# Side-chain substitutions in a nanobody against KHG/KDPG aldolase

The starting design was a 126-residue nanobody (VHH), modelled with all three CDRs against a patch formed mainly by loops and helices of Escherichia coli KHG/KDPG aldolase. None of these binders was made or assayed, and all structures and binding effects were computed.

Target sequence: MKNWKTSAESILTTGPVVPVIVVKKLEHAVPMAKALVAGGVRVLEVTLRTECAVDAIRAIAKEVPEAIVGAGTVLNPQQLAEVTEAGAQFAISPGLTEPLLKAATEGTIPLIPGISTVSELMLGMDYGLKEFKFFPAEANGGVKALQAIAGPFSQVRFCPTGGISPANYRDYLALKSVLCIGGSWLVPADALEAGDYDRITKLAREAVEGAKL

Starting design: EVQLLESGGGEVQPGGSLRLSCAASGFTFSDAVMSWYRQAPGKQREWVSTINSVGFTRYAESVKGRFTISRDNAKNTLYLQMSSLRAEDTAVYYCAALAQKGLRGRGSYSELIDYWGQGTLVTVKP

The two are predicted to dock like this:
Amino acid sequence: MKNWKTSAESILTTGPVVPVIVVKKLEHAVPMAKALVAGGVRVLEVTLRTECAVDAIRAIAKEVPEAIVGAGTVLNPQQLAEVTEAGAQFAISPGLTEPLLKAATEGTIPLIPGISTVSELMLGMDYGLKEFKFFPAEANGGVKALQAIAGPFSQVRFCPTGGISPANYRDYLALKSVLCIGGSWLVPADALEAGDYDRITKLAREAVEGAKL
Amino acid sequence: EVQLLESGGGEVQPGGSLRLSCAASGFTFSDAVMSWYRQAPGKQREWVSTINSVGFTRYAESVKGRFTISRDNAKNTLYLQMSSLRAEDTAVYYCAALAQKGLRGRGSYSELIDYWGQGTLVTVKP
Repeated sequence: MKNWKTSAESILTTGPVVPVIVVKKLEHAVPMAKALVAGGVRVLEVTLRTECAVDAIRAIAKEVPEAIVGAGTVLNPQQLAEVTEAGAQFAISPGLTEPLLKAATEGTIPLIPGISTVSELMLGMDYGLKEFKFFPAEANGGVKALQAIAGPFSQVRFCPTGGISPANYRDYLALKSVLCIGGSWLVPADALEAGDYDRITKLAREAVEGAKL
Repeated sequence: EVQLLESGGGEVQPGGSLRLSCAASGFTFSDAVMSWYRQAPGKQREWVSTINSVGFTRYAESVKGRFTISRDNAKNTLYLQMSSLRAEDTAVYYCAALAQKGLRGRGSYSELIDYWGQGTLVTVKP
């Protein structure tokens, strides 16, 4: 995409795991981002599920330059514009619509939309996209389903998300079509509430090192 | 042995242009967060611009619209294109890297360390 400041591929190849994050209190955003980076996880997906989410993205973008912060749960062009203004370097959507795809092609940051079916994938490809979330990964049949979908599309790459854990994420990473996976276990809600950032760092380090096995 | 070697400084008239370069070695350049800082006589070192590993750029308000940071990962080189230079831009300009220690591969865990160059002087004549 000519207008994008970065490519979706360069973001998704930064590391093996992209944490999917819910920030309930703004004060947690920066120390949580620093903890993830300390563990080797630099690509952060902050979902728009809380009122402070956009402010959290802004704070991380400003105060944690080593993080590659983006927005998750981007549902429409207005939200895409809002997170772009806040400093998000990428946007994630659970699905795709033509209004959102059009806005992304005219915007300055990559969109990585979710797909569950070949038809959704083909629609995203019509807009020039080559990188997608496979979402929800486990509910849609997991590794076998993704492998079947990916077969006809040798140039397309995926970030499977949904139901992925330490027990199964290496199975997804073994697929040639997979650049990284999305998971939520790196930022447990109880660790955030307790301010236990050392635990977050440890979980991130384990995920990065475990991906090499 | 990490090295950051700045070049391209010199004297310039107000309104002029200069291009600074920073040749880097001893770490995986493509994974690093690269920055320019500057220090005017008698002042603290101040942040100028940053470009991260995926090419996303940020600028201090004082240089926005006049300076352009870029990187060439094939040449392990960071650049700062400066235009519309003013007397207040006179400073020693430093290349800085926030990088993993050594020559580790993509996705590897490693401690992130700040590295600094020796600086290059830019003088904008009154």

Numbering is sequential along each chain and follows no antibody scheme. In CDR1, the backbone of Asp31 hydrogen-bonded to target Arg42. In CDR2, Val54 nestled among target Thr6, Ser10, Ile11 and Ile68, while its neighbours Asn52 and Phe56 met target Gln89. Binder Val33, Leu98 and Leu112 gathered around target Glu66, and Tyr109 of CDR3 lay against target Gly39, Gly40 and Arg205. This design was the first running best, and each trial was built on and compared with the running best of the time.

## Trial 1: Arginine 58 to leucine

Changing arginine 58 to leucine in CDR2 weakened predicted binding. Arg58 had only grazed target Ala61, Lys62 and Pro65, yet the leucine variant could not be placed reliably on the target. Such faint contacts did not explain the loss.

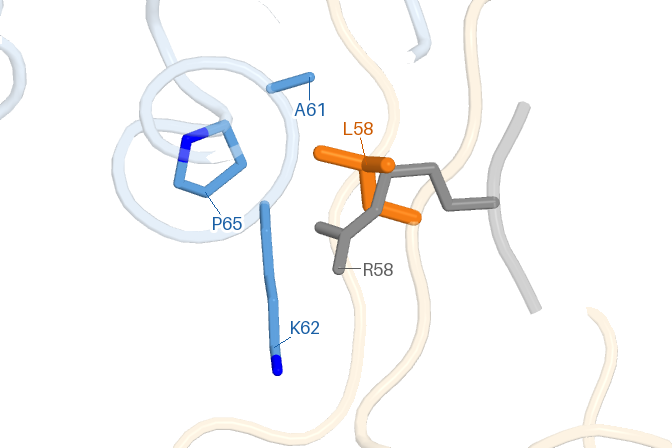
Arginine 58 to leucine, with the old side chain in gray, the new one in orange, and target Ala61, Lys62 and Pro65 in blue. Only one of the repeated predictions is pictured each time, with dashes for its possible hydrogen bonds; the discussion ignores those that don't recur across predictions.

## Trial 2: Arginine 58 to glutamine, leucine 98 to asparagine

When arginine 58 to glutamine and leucine 98 to asparagine were introduced, the prediction was impaired binding. Leu98 in CDR3 had rested against target Glu66, and a polar asparagine may have suited that packing role poorly. The variant's pose was uncertain, however, and either substitution could have been responsible.

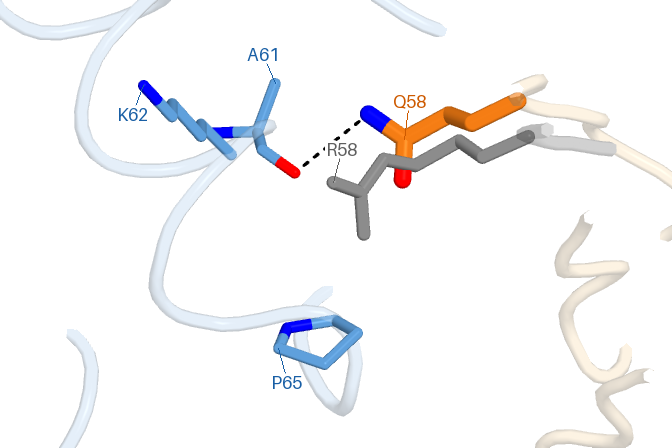
Arginine 58 to glutamine, with target Ala61, Lys62 and Pro65.

## Trial 3: Asparagine 52 to valine, serine 53 to phenylalanine

Asparagine 52 to valine with serine 53 to phenylalanine, both in CDR2, was computed to be unfavorable for binding. Asn52 had made a hydrogen bond to target Gln89, which a valine side chain cannot do. Phenylalanine added bulk where Ser53 had just reached target Arg42 and Ile68. No dependable pose emerged to show which mattered.

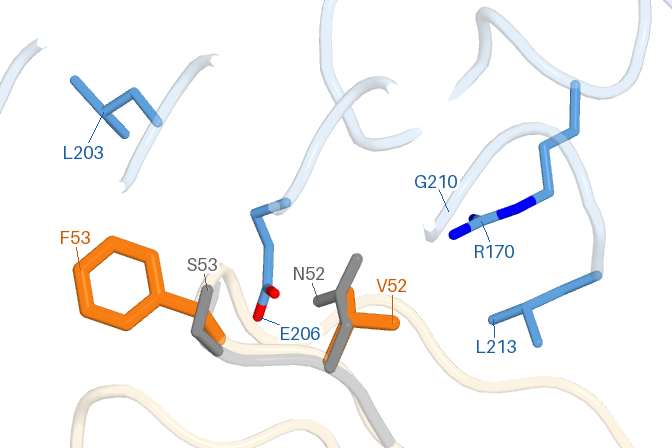
Asparagine 52 to valine and serine 53 to phenylalanine, with the old binder overlaid on the new pose near target Arg170, Leu203 and Glu206.

## Trial 4: Valine 54 to tyrosine, serine 108 to glutamate

Valine 54 to tyrosine in CDR2 and serine 108 to glutamate in CDR3 together weakened modelled binding. Val54 had occupied a partly hydrophobic niche beside target Ile11 and Ile68, possibly too tight for tyrosine, while Ser108 had only brushed target Val208 and Lys212. Without a trustworthy pose, crowding remained a guess.

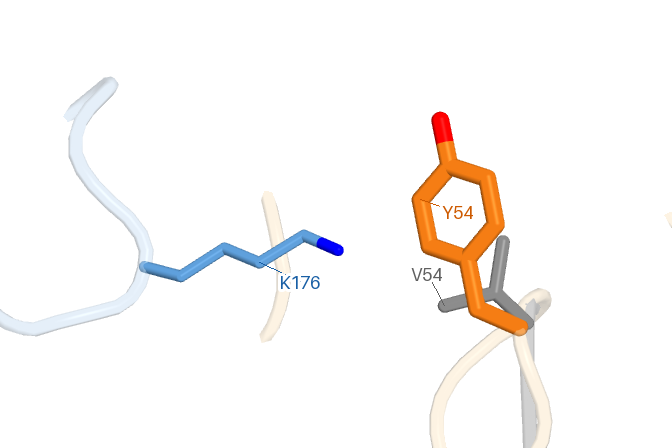
Valine 54 to tyrosine, with the old binder overlaid on the new pose near target Lys176.

## Trial 5: Glutamine 100 to phenylalanine

When glutamine 100 to phenylalanine was introduced in CDR3, the prediction was a large improvement in binding. Gln100 had made no lasting contact, whereas Phe100 lay against target Arg42. An aromatic face suits arginine's flat, positively charged end, which probably explained the gain.

Binder Asp31 also gained a salt bridge to target Arg42, and binder Val33 reached target Pro65, although binder Arg104 brought a like charge close to that same arginine. This variant became the running best.

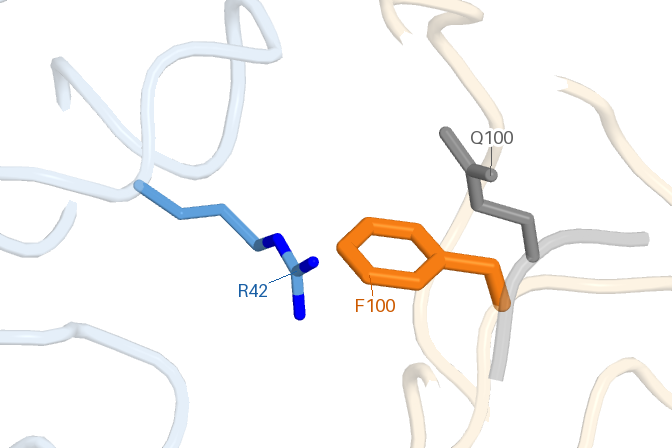
Glutamine 100 to phenylalanine, with target Arg42.

## Trial 6: Serine 53 to alanine, aspartate 114 to serine

Serine 53 to alanine with aspartate 114 to serine was strongly unfavorable for predicted binding and left the pose unresolved. Ser53 had lightly touched target Arg42 and Ile68, and Asp114 in CDR3 had no regular target partner. Lost contacts therefore offered little explanation, though the aspartate may have helped shape its own loop.

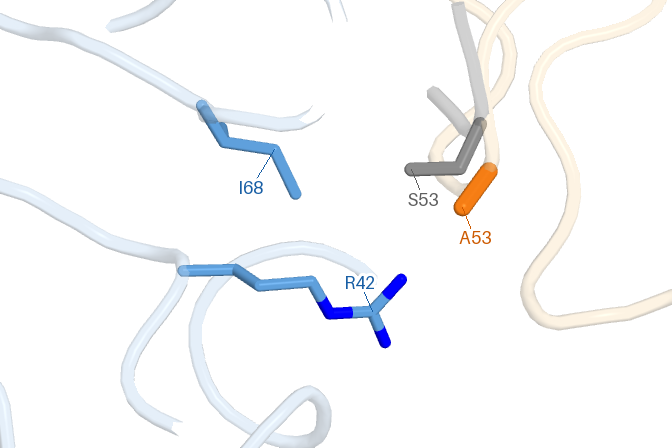
Serine 53 to alanine, with target Arg42 and Ile68.

## Trial 7: Valine 33 to tyrosine, leucine 112 to tyrosine

Valine 33 to tyrosine and leucine 112 to tyrosine greatly weakened predicted binding. Val33 in CDR1 had sat against target Pro65 and Glu66, and Leu112 in CDR3 against the same glutamate. The variant had no credible placement, perhaps because two large rings overfilled the space around this target loop.

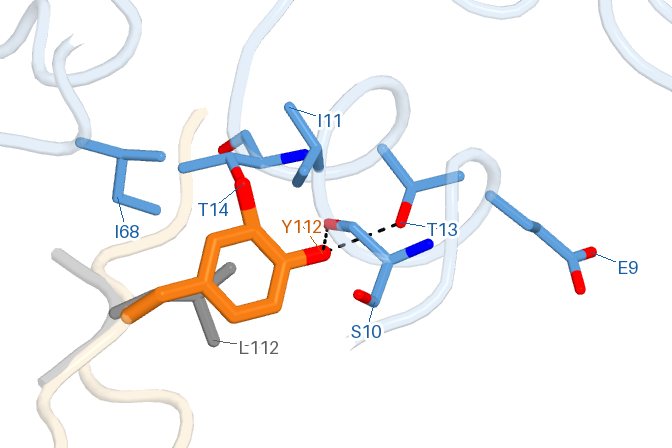
Leucine 112 to tyrosine, with the old binder overlaid on the new pose near target Ser10, Ile11, Thr14 and Ile68.

## Trial 8: Arginine 106 to valine

With arginine 106 to valine in CDR3, the computed verdict was essentially no change in binding. In the running best, Arg106 had touched target Leu179 and hydrogen-bonded to its backbone, whereas Val106 merely skimmed target Lys212. The nanobody shifted, and the backbones of its Gly105 and Ser108 gained hydrogen bonds to target Lys212 and Arg205 respectively, which may have compensated. The substitution was not kept.

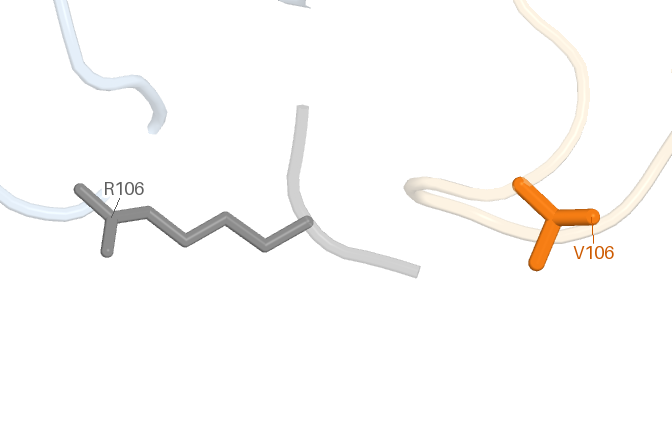
Arginine 106 to valine, with the old binder overlaid on the new pose and no target residue close enough to draw.

## Trial 9: Glycine 102 to serine

Glycine 102 to serine in CDR3 was predicted to be highly unfavorable for binding. Gly102 had no persistent target contact and the variant could not be positioned with confidence, so contacts gave no explanation. Glycine allows backbone angles that other residues resist, and the loop may have needed that freedom.

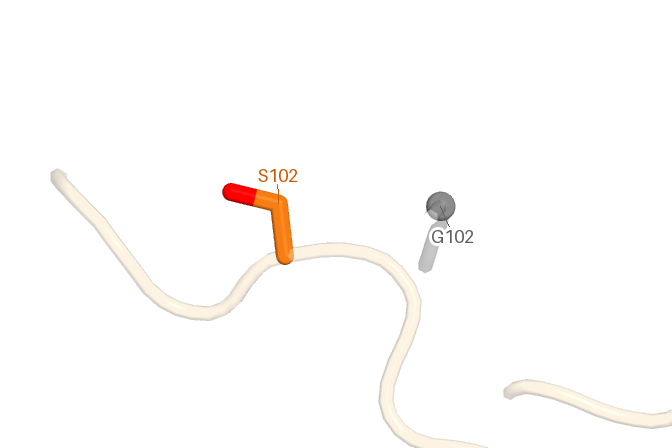
Glycine 102 to serine, with the old binder overlaid on the new pose and no target residue within drawing range.

## Trial 10: Arginine 58 to tryptophan, phenylalanine 100 to tyrosine

Arginine 58 to tryptophan and phenylalanine 100 to tyrosine improved predicted binding. Arg58 had been lying against target Lys62, another positive residue, while the neutral Trp58 lightly touched target Ala61 and Gln89. Tyr100 kept a ring on target Arg42 and added a hydrogen bond to the backbone of target Val37. Either change could have helped, and both entered the running best.

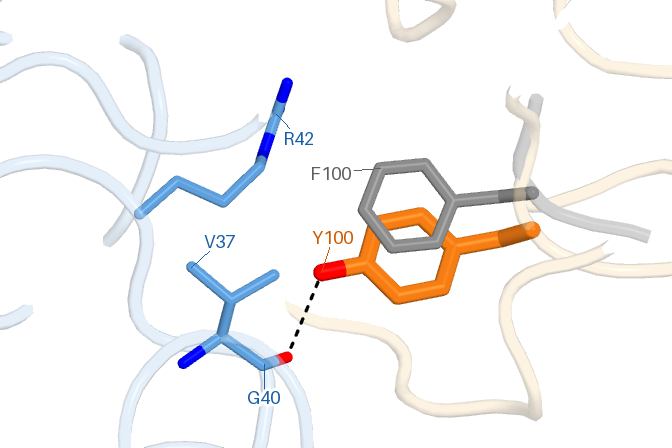
Phenylalanine 100 to tyrosine, with target Val37, Gly40 and Arg42.

## Trial 11: Tryptophan 58 to arginine

When tryptophan 58 to arginine was introduced, the prediction was impaired binding. The restored arginine grazed target Ala61 and Lys62, while binder Val33 and Phe56 lost their packing against target Pro65 and Thr6 respectively. This reversal isolated a benefit of Trp58, which stayed. Removing charge was unlikely to be the whole reason, since leucine had fared worse than arginine, so the broad ring probably mattered.

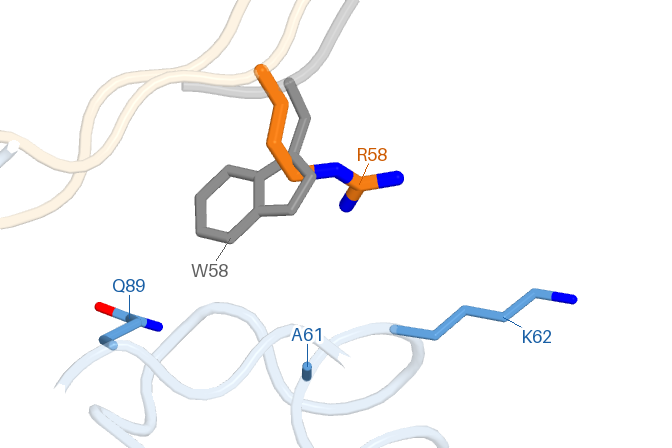
Tryptophan 58 to arginine, with target Ala61, Lys62 and Gln89.

## Trial 12: Valine 33 to lysine, tyrosine 109 to leucine

Valine 33 to lysine with tyrosine 109 to leucine was very unfavorable for modelled binding, and no reliable pose was found. Lysine might seem a match for target Glu66, but it replaced compact packing there and at target Pro65 with a long, flexible chain. Leucine removed a ring that had covered target Gly40. The two effects could not be separated.

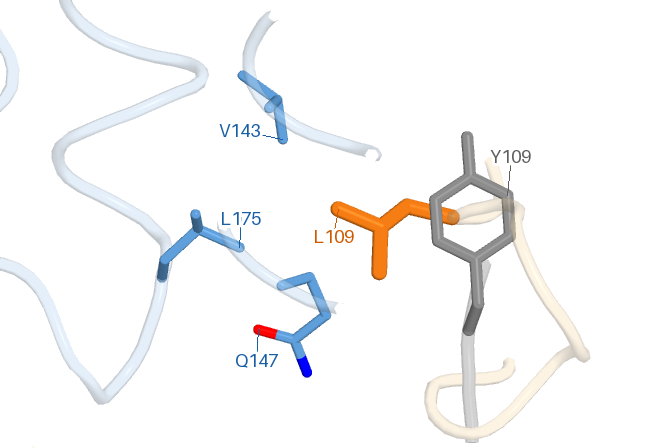
Tyrosine 109 to leucine, with the old binder overlaid on the new pose near target Val143, Gln147 and Leu175.

## Trial 13: Serine 53 to phenylalanine, tyrosine 100 to phenylalanine

Serine 53 to phenylalanine and tyrosine 100 to phenylalanine weakened computed binding. Phe53 pressed against target Thr14, Arg42 and Ile68, but gave up the hydrogen bond that serine had by then formed to the arginine. Phe100 lost the bond to target Val37, and binder Asp31 lost its salt bridge. The added packing apparently did not repay the disturbed polar contacts.

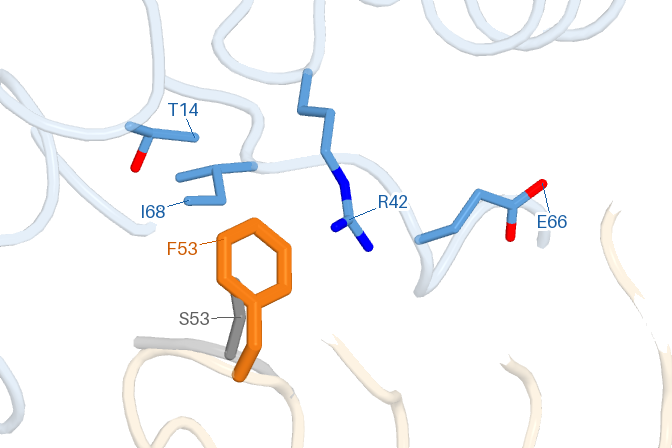
Serine 53 to phenylalanine, with target Thr14, Arg42, Glu66 and Ile68.

## Trial 14: Phenylalanine 56 to histidine, tryptophan 58 to threonine

With phenylalanine 56 to histidine and tryptophan 58 to threonine, the predicted verdict was severely impaired binding. Phe56 had spread across target Lys5, Thr6, Gln89 and Ile109, with binder Trp58 making light contact nearby. Making both CDR2 residues smaller and more polar probably removed useful packing surface, though the new pose was too uncertain to confirm it.

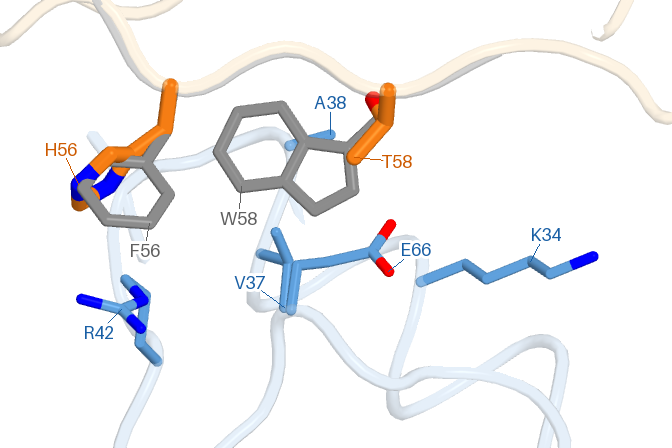
Phenylalanine 56 to histidine and tryptophan 58 to threonine, with the old binder overlaid on the new pose near target Val37, Arg42 and Glu66.

## Trial 15: Serine 53 to alanine, tyrosine 100 to phenylalanine

Serine 53 to alanine with tyrosine 100 to phenylalanine had about no effect on predicted binding. The hydrogen bonds to target Arg42 and Val37 both disappeared, but Phe100 still lay against the arginine. This suggested that the ring at position 100 mattered more than its hydroxyl. The running best kept Ser53 and Tyr100.

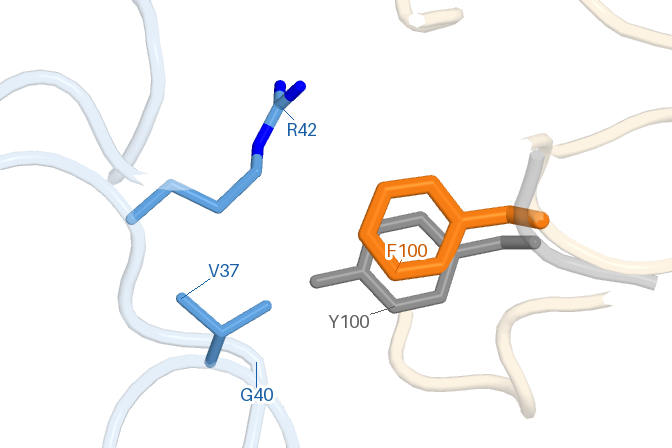
Tyrosine 100 to phenylalanine, with target Val37, Gly40 and Arg42.

## Trial 16: Phenylalanine 56 to histidine, arginine 106 to glutamine

Phenylalanine 56 to histidine and arginine 106 to glutamine sharply weakened predicted binding, leaving no well-defined pose. Arg106 had contacted target Thr13, Gly15 and Leu179, but valine had been tolerated in its place earlier. Since both His56 variants fared badly, losing the phenylalanine's packing was the likelier cause, although that substitution was never tried alone.

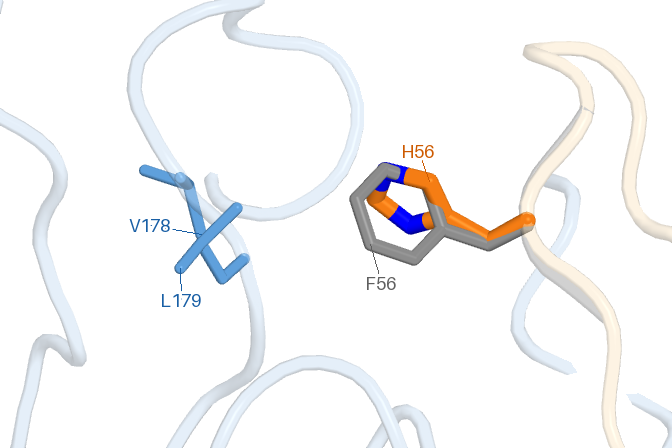
Phenylalanine 56 to histidine, with the old binder overlaid on the new pose near target Val178 and Leu179.

## Trial 17: Serine 53 to alanine

When serine 53 to alanine was introduced alone, the prediction was a probable impairment of binding. Ala53 lost the hydrogen bond to target Arg42, and binder Val54 lost a backbone hydrogen bond to target Thr6. Given the neutral result of trial 15, any preference for serine seemed modest. That pointed toward the loss of binder Asp114 in trial 6, although the running best had differed then.

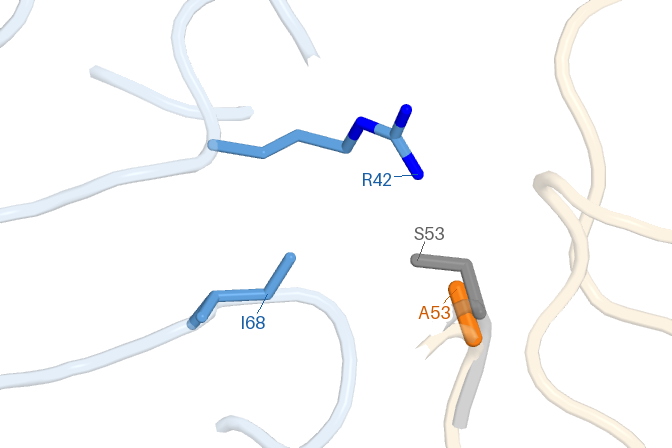
Serine 53 to alanine, with target Arg42 and Ile68.

## Trial 18: Aspartate 31 to glutamine, glycine 55 to glutamine

Aspartate 31 to glutamine with glycine 55 to glutamine was slightly favorable for predicted binding. Gln31 in CDR1 exchanged the salt bridge to target Arg42 for a hydrogen bond, keeping the backbone bond and packing. Gln55 in CDR2, like the glycine, scarcely reached target Lys5. Binder Val54 regained packing against target Thr6, and binder Trp58 took over from Val33 against target Pro65. Neither substitution could be credited alone, and both joined the running best.

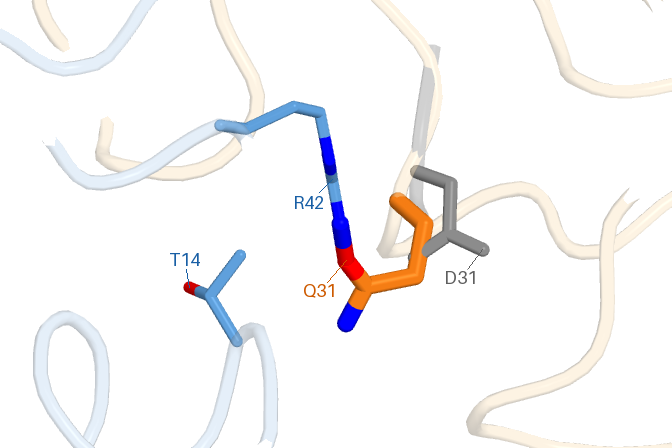
Aspartate 31 to glutamine, with target Thr14 and Arg42.

## Trial 19: Glutamine 55 to glycine, tyrosine 100 to glutamine

Glutamine 55 to glycine and tyrosine 100 to glutamine weakened modelled binding. Gly55 gave up only a faint touch on target Lys5, whereas Gln100 lost the packing against target Gly40 and Arg42 and the bond to target Val37. Binder Leu98 also left target Glu66. In light of trial 5, the missing ring was the likelier cause, and neither substitution was kept.

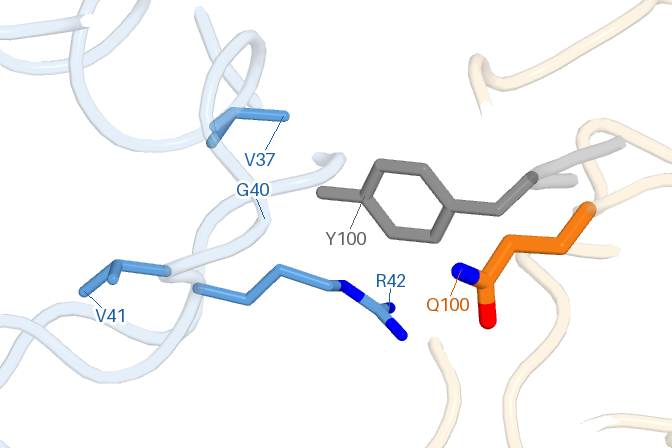
Tyrosine 100 to glutamine, with target Val37, Gly40, Val41 and Arg42.

## The overall best design

The best design came from trial 18 and differed from the start by Gln31, Gln55, Trp58 and Tyr100. Its predicted binding was far better than that of the starting design, and its interface was modelled with moderate confidence.

Final design: EVQLLESGGGEVQPGGSLRLSCAASGFTFSQAVMSWYRQAPGKQREWVSTINSVQFTWYAESVKGRFTISRDNAKNTLYLQMSSLRAEDTAVYYCAALAYKGLRGRGSYSELIDYWGQGTLVTVKP

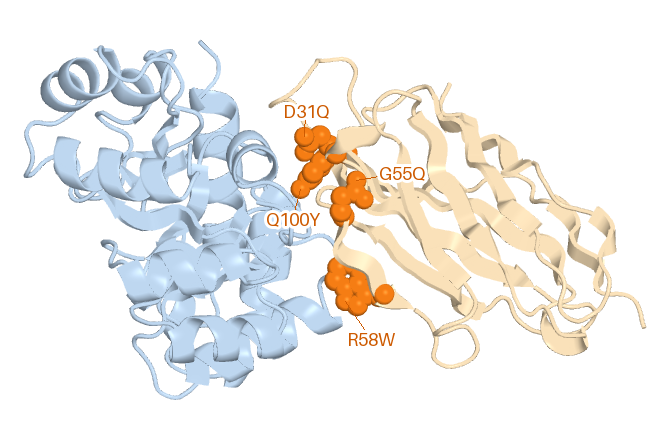
The whole final complex, with the target in pale blue, the binder in pale orange and the side chains that differ from the start as orange spheres.

## What this target wants from a binder

The predictions most clearly favored an aromatic ring at binder position 100 against target Arg42, and either phenylalanine or tyrosine served. Around that arginine they favored a polar partner at position 31, which did not need a negative charge, and a small residue at 53, probably serine. At position 58, tryptophan was the best residue tried.

Other preferences rested on paired substitutions and were less certain. The predictions favored keeping compact aliphatic residues at binder positions 33, 98 and 112 near target Glu66, and at 54 beside target Ile11 and Ile68. They also favored binder Asn52 as a hydrogen-bond partner for target Gln89, binder Phe56 over target Lys5 and Gln89, and binder Tyr109 over target Gly39 and Gly40.

The predictions argued against bulky residues at binder positions 33, 53 and 54, and against smaller or more polar replacements for the rings at 56, 58, 100 and 109. They also favored leaving binder Gly102, and probably Asp114, untouched, even though neither made steady contact with the target.